Shaping a Minibinder for a Glucan Branching Enzyme

The surface our binder covers is a stretch of beta strands and neighbouring loops, with exposed backbone, nonpolar side chains and scattered charges. It belongs to the 1,4-alpha-glucan branching enzyme from Flavobacteriaceae, and the sequence here may be one domain of it. All structures and outcomes are computed rather than measured, so real binding may differ.

Target: MNSDELKTTDNHTTIKNWVEARDGVPAMTEGIANTSMAGKMLRINFHNNKENLSNISWDVFFEIFDENNFQLLYDDRTIDGKKSNYYQFVKKGDL

Starting binder: SSAAEERRIRAERLAVMKRAAELAERKMKRKGIGIEEIVTSEFDPYNEGEEQDALAVVRRLEAEEAAQ

This is the structural model for those sequences.
């Protein structure tokens, strides 16, 4: 079990589980209502920021996520009883 | 004044997020995982919770590289 490593995934169930275990919800930043820029506006809302996030459904989240060929790079570590909320959206490369 | 201080803090937070992304990319490359672009390093650095977690990642990854 590799709970202490940085990981990448595009699996929707894995992403939902990681996010929801940290009480997160899918979101977007405030910005242009233009779908061509939607990938850069995609966020995860962990309710610990004071910024302008608009919550969206998982369906909308994964539509944008998949359209942009993203993977979630995430920290699956727990330190002192606190789960890490560190993540990045990355684009897949060839292996 | 206050605006200048806010710009400095935002720049510092963005630098932390970019450093974490850079180290993470190097780690994934060492594991054979190809990443063409880290997208979220371009977004808003105002998330204070993300900065604290990013600093923890930076410290962890820098320690790993120093041990190589």

This 68-residue minibinder, our first working design, has two helices joined by loops and a short strand that pairs with the target's backbone.

Problem. Binder I35, in the strand, rests against target V90. Is I35N predicted to improve binding?

Solution. No, predicted binding is worse. The asparagine finds no steady partner, binder M28 leaves target L6, and binder E36 loses its backbone hydrogen bond to target K91. A nonpolar side chain here probably helps seat the strand.

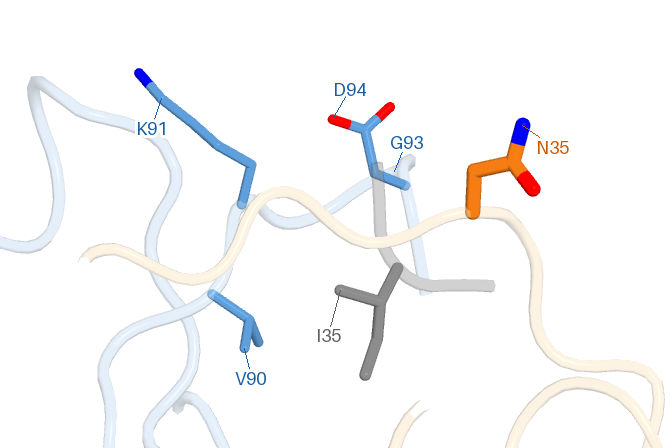
I35N near target V90, K91, G93 and D94, with the old side chain gray, the new one orange and target residues blue. Here and below, any dashes link polar atoms that lie close in one sampled model; the text counts only contacts that most of the models share.

Problem. Binder G32, in the loop after the first helix, has no steady target contact. In your view, should G32P make the binder stick better?

Solution. No, it makes predicted binding far worse, and the binder cannot be placed reliably. The turn may need a backbone shape that glycine allows and proline forbids.

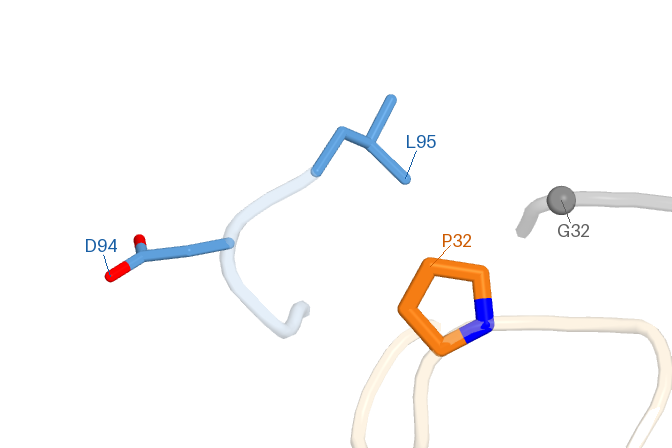
G32P laid onto the earlier pose, near target D94 and L95.

Problem. Binder M28, in the first helix, touches target L6, T8 and L73. Binder E36, in the strand, pairs with target K91 and touches G93. Your verdict on M28W with E36Y: tighter, looser or the same?

Solution. Looser, by prediction. Tryptophan keeps methionine's partners and adds target K7. Tyrosine loses the backbone bond and meets target V90, which binder I35 gives up. The strand may have shifted, though we cannot say which substitution is responsible.

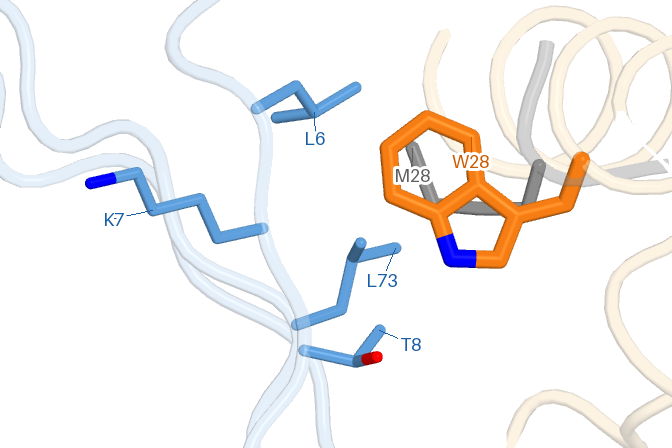
M28W beside target L6, K7, T8 and L73.

Problem. In the second helix, binder E48 forms a salt bridge with target K50. Binder D53 forms one with target K82, hydrogen bonds to N85 and touches Y86. Up, down or flat: where does binding go with E48L and D53T?

Solution. Far down in the prediction, with no trustworthy bound structure. Removing both acids plausibly costs the attraction to the target's lysines.

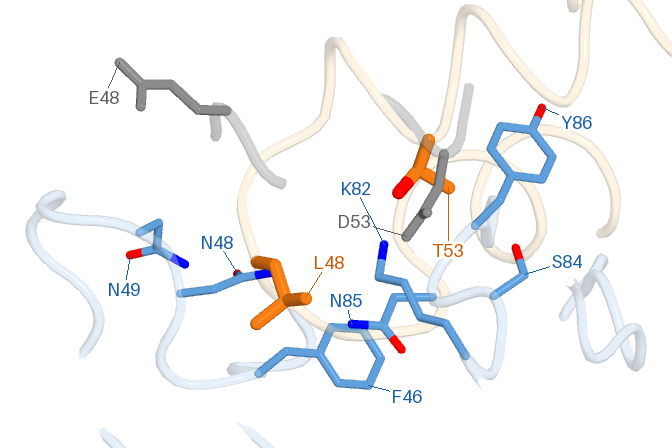
E48L and D53T laid onto the earlier pose, near target N49, K82, N85 and Y86.

Problem. Binder F43, in the long loop after the strand, grazes target R43. Binder R60, in the second helix, forms a salt bridge with target D75 but lies against the like-charged R77. Would F43I with R60T lose grip?

Solution. No, the modelled grip stays about the same. Isoleucine settles against target R43, threonine touches target M1 and S3 and hydrogen bonds to R77, and binder E64 bonds to target S3. These gains, with less repulsion, may offset the lost bridge. Neither substitution is kept.

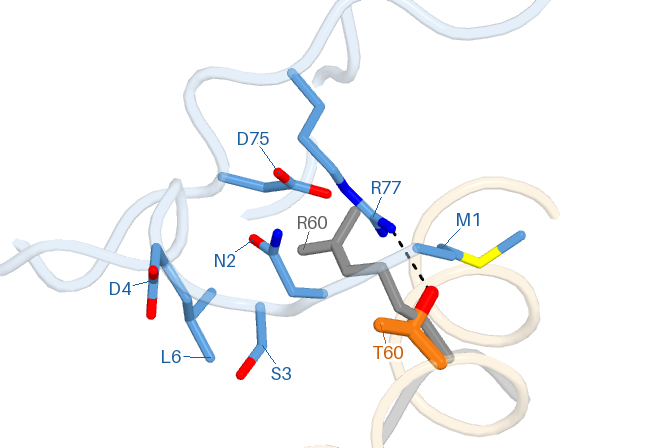
R60T among target M1, S3, D75 and R77.

Problem. Binder E36 holds target K91 backbone to backbone and touches G93. Tell me whether E36D gains or loses affinity.

Solution. Neither, since predicted affinity is essentially unchanged. Aspartate keeps the same contacts, probably because backbone pairing depends little on the acid's length. We retain glutamate.

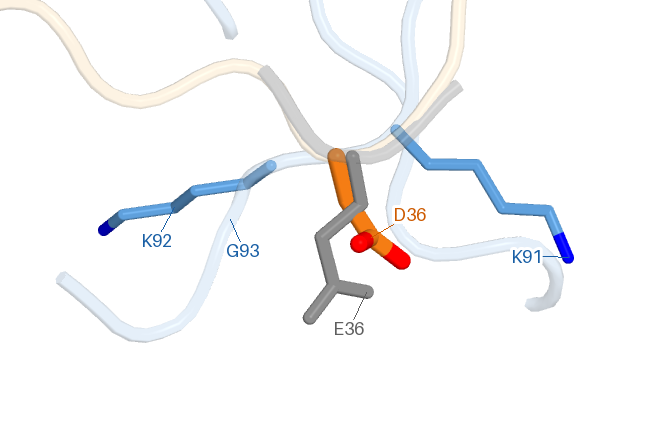
E36D beside target K91, K92 and G93.

Problem. Binder A24, in the first helix, only just reaches target L6, L73 and Y86. Should A24I bind better?

Solution. No, it is predicted to bind worse. Isoleucine presses on target L73 and Y86, but binder M28 loses its contact with that leucine. The branched side chain may crowd its neighbour.

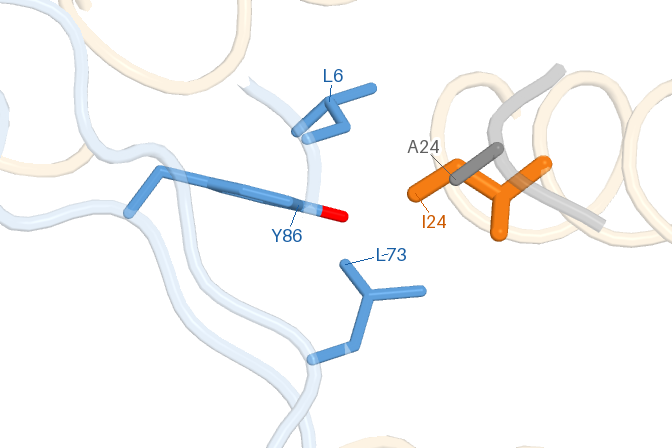
A24I facing target L6, L73 and Y86.

Problem. Binder I35 covers target V90, while binder R60 sits by target D75 and R77. Do you expect I35R with R60K to stick better?

Solution. No, computed binding is far worse, and no dependable pose emerges. Given the earlier asparagine result, a charge at nonpolar position 35 is the likelier cause, but this step does not isolate it.

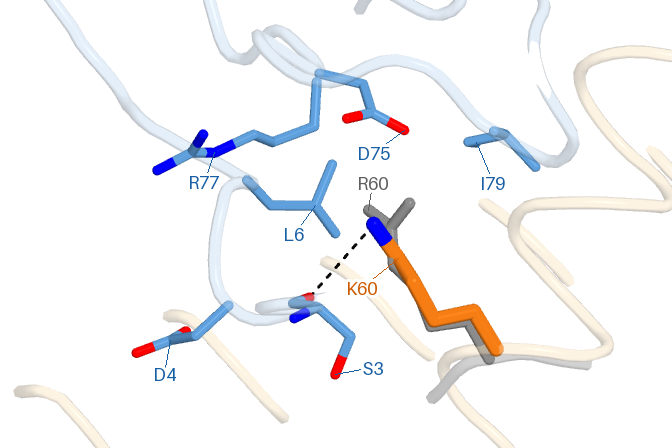
R60K near target D4, L6, D75 and R77.

Problem. Binder E37, in the strand, pairs with the backbone of target K91, and binder D44, in the long loop, brushes target R43. Is E37V with D44G tighter, looser or the same?

Solution. Much tighter, by prediction, and both substitutions enter the working design. Valine nestles against target Q88 and V90, while glycine skims target T29. Binder I38 now pairs with the backbone of target F89, and binder T40 meets target K40, although some packing is lost elsewhere. Valine suits a strand and a nonpolar neighbour, and glycine may let the loop relax, so either could contribute.

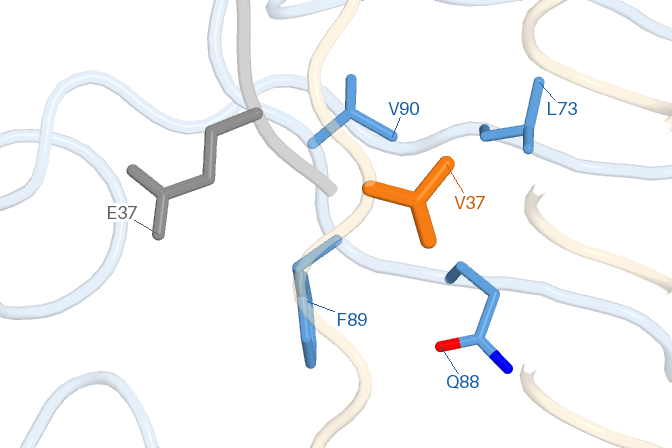
E37V near target L73, Q88, F89 and V90, with the old binder laid onto the new pose.

Problem. Binder G34, just before the strand, and E36 bond to the backbone of target G93 and K91 respectively. Do G34E and E36D send binding up, down or leave it flat?

Solution. Down, in the prediction. Both backbone bonds survive, so the contacts do not explain it. E36D was neutral in the earlier design, which hints that position 34 benefits from glycine's flexibility.

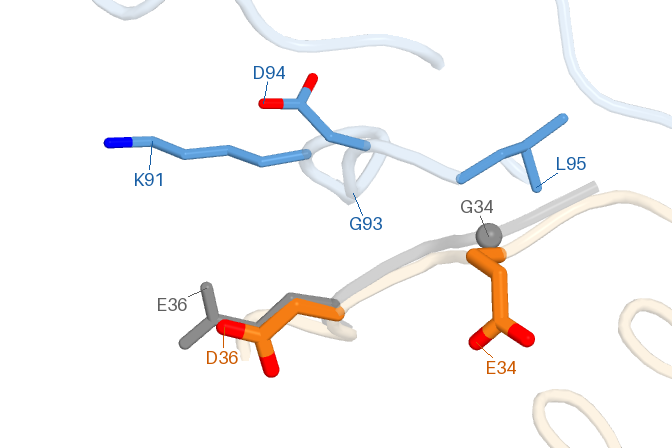
G34E and E36D alongside target K91, G93, D94 and L95.

Problem. Binder T40, in the long loop, leans on target K40, and its backbone bonds to target R43. Would T40S loosen the grip?

Solution. No, the expected grip is about the same. Serine makes only glancing contact with target K40, L42 and R43, suggesting that threonine's contacts add little at this stage. Threonine stays.

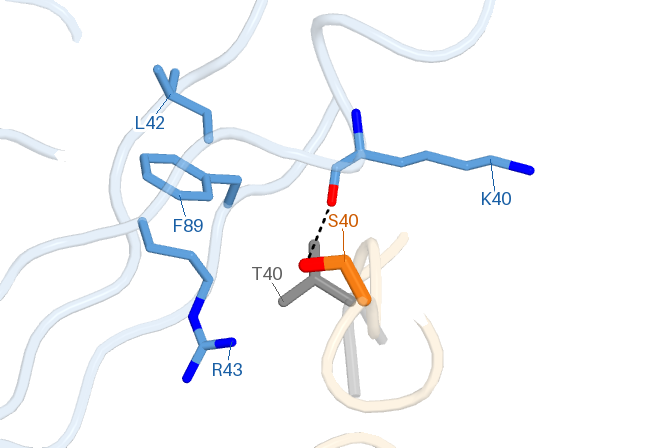
T40S near target K40, L42, R43 and F89.

Problem. In the same loop, binder V39 grazes target Q88 and binder N47 rests on target N49. Does V39L with N47S gain or lose affinity?

Solution. It gains predicted affinity, and we carry both forward. Leucine still hardly reaches target Q88, while serine adds a hydrogen bond to target N49. Target R43 gains a bond to the backbone of binder G44 and a salt bridge with binder E50. This polar network may explain the improvement, though the credit belongs to the pair.

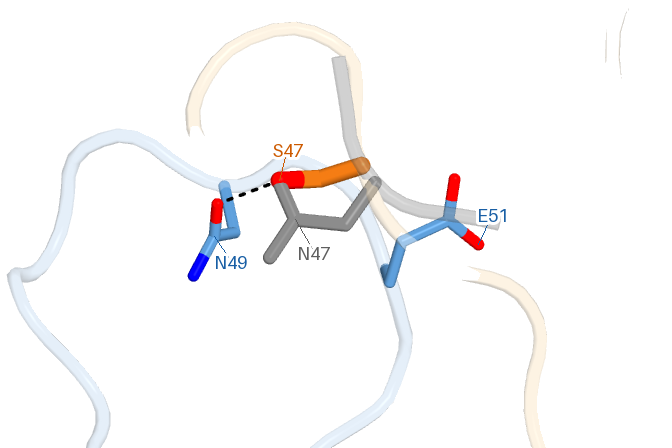
N47S beside target N49 and E51.

Problem. Binder V37 lies against target Q88 and V90, and binder S47 bonds to target N49. Does V37Y with S47Y promise better binding?

Solution. No, predicted binding is far worse. Binder Y37 keeps only target V90, and binder Y47 touches target N48 and N49 without the hydrogen bond. Some contacts appear elsewhere, but binder I35 leaves target L73 and binder T40 loses its bond to target R43. One or both rings may be too bulky.

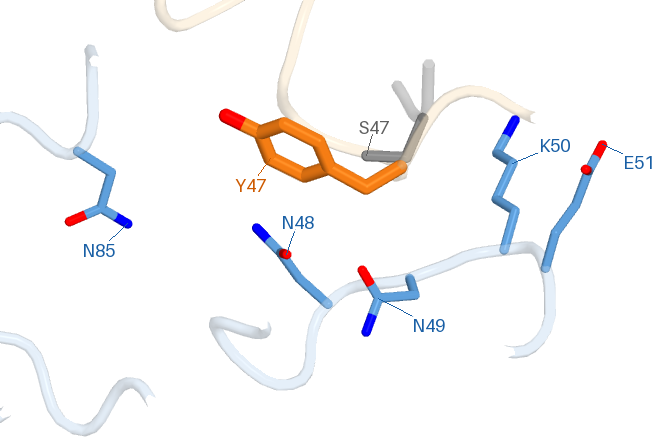
S47Y among target N48, N49, K50, E51 and N85.

Problem. Binder Y46, in the long loop, lies against target R43. What do you think: will Y46I help the binder stick?

Solution. Yes, it improves predicted binding and joins the working design. Isoleucine itself only brushes target N49, but binder P45 now meets target N49 and L53, and binder T40 trades its bond to target R43 for one to the backbone of target L42. Although binder I38 loses some packing, the smaller residue seems to let the loop settle better.

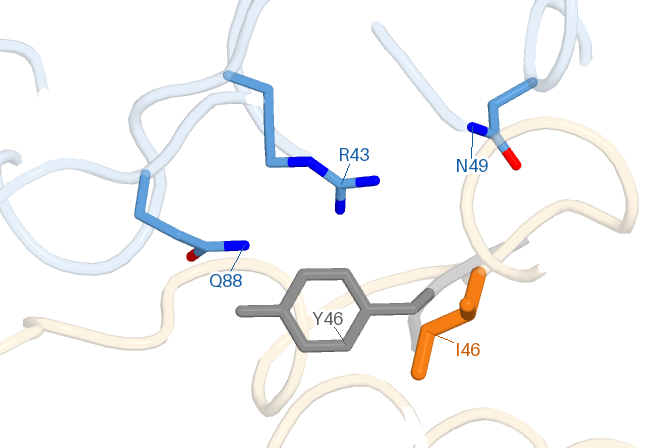
Y46I near target R43, N49 and Q88.

Problem. Binder A21, in the first helix, lightly touches target Y86, and binder A54, in the second, sits against that ring. Up, down or flat for A21P with A54L?

Solution. Sharply down, as modelled. Leucine still reaches target Y86, but proline has no steady contact. Binder T40 loses target K40 and L42, and binder F43 loses target M41. Proline may distort its helix, leucine may need too much room, or both.

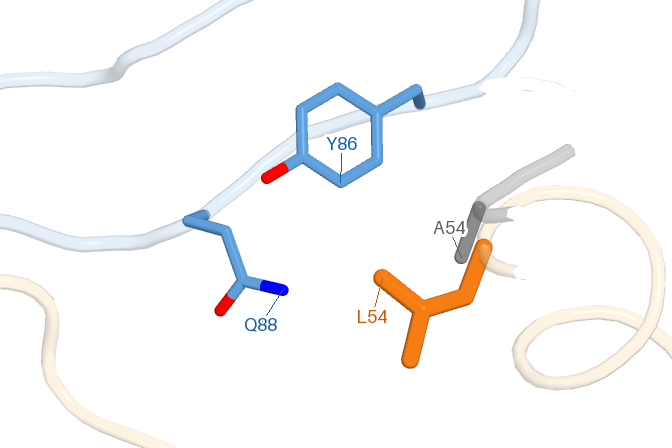
A54L beside target Y86 and Q88.

Problem. In the first helix, binder A20 rests on target Y86 and binder K27 skims target D4 and L6. Would A20E with K27R lose grip?

Solution. Yes, the predicted grip loosens greatly. Arginine forms a salt bridge with target D4, but glutamate has no steady partner. Binder M28 and I38 regain some packing, while binder T40 and F43 lose contacts. A charge replacing the small nonpolar contact with target Y86 is a plausible cause, though untested alone.

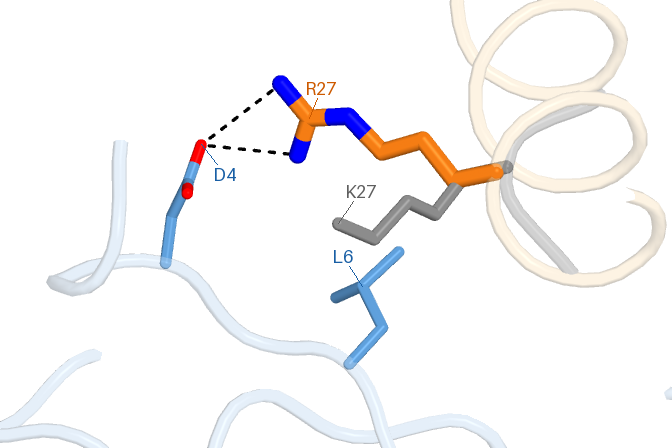
K27R near target D4 and L6.

The best design overall carries E37V, V39L, D44G, Y46I and N47S. It is predicted to bind far better than the start, with a confidently modelled interface.

Best binder: SSAAEERRIRAERLAVMKRAAELAERKMKRKGIGIEVILTSEFGPISEGEEQDALAVVRRLEAEEAAQ

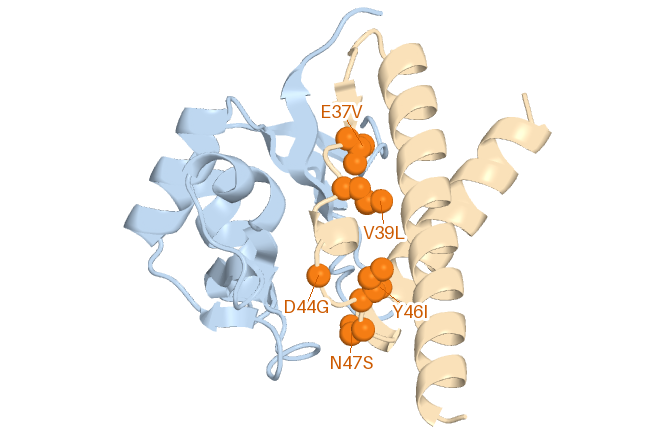
The whole complex, with the target pale blue, the binder pale orange and side chains that differ from the start as orange spheres.

What, then, does this target want? The predictions favor backbone pairing from binder G34, E36 and I38 to target G93, K91 and F89, supported by branched nonpolar side chains at binder positions 35 and 37 over target V90. Either acid serves at position 36 in the starting design.

In the long loop, they favor leucine at 39, glycine at 44, isoleucine at 46 and serine at 47, though only the isoleucine was tested alone. In this arrangement binder T40, F43, P45 and S47 spread over the target from K40 to L53, and binder E50 forms a salt bridge with target R43. On the helices, they favor keeping small alanines at binder positions 20, 21, 24 and 54 around target Y86, with binder D53 and V57 alongside and binder M28 on target L73.

The predictions argue against asparagine at binder position 35, proline at 32 and isoleucine at 24. Paired substitutions also caution against charges at 20, 34 or 35, proline at 21, leucine at 54, large rings at 28, 36, 37 or 47, and removing the acids at 48 and 53 together.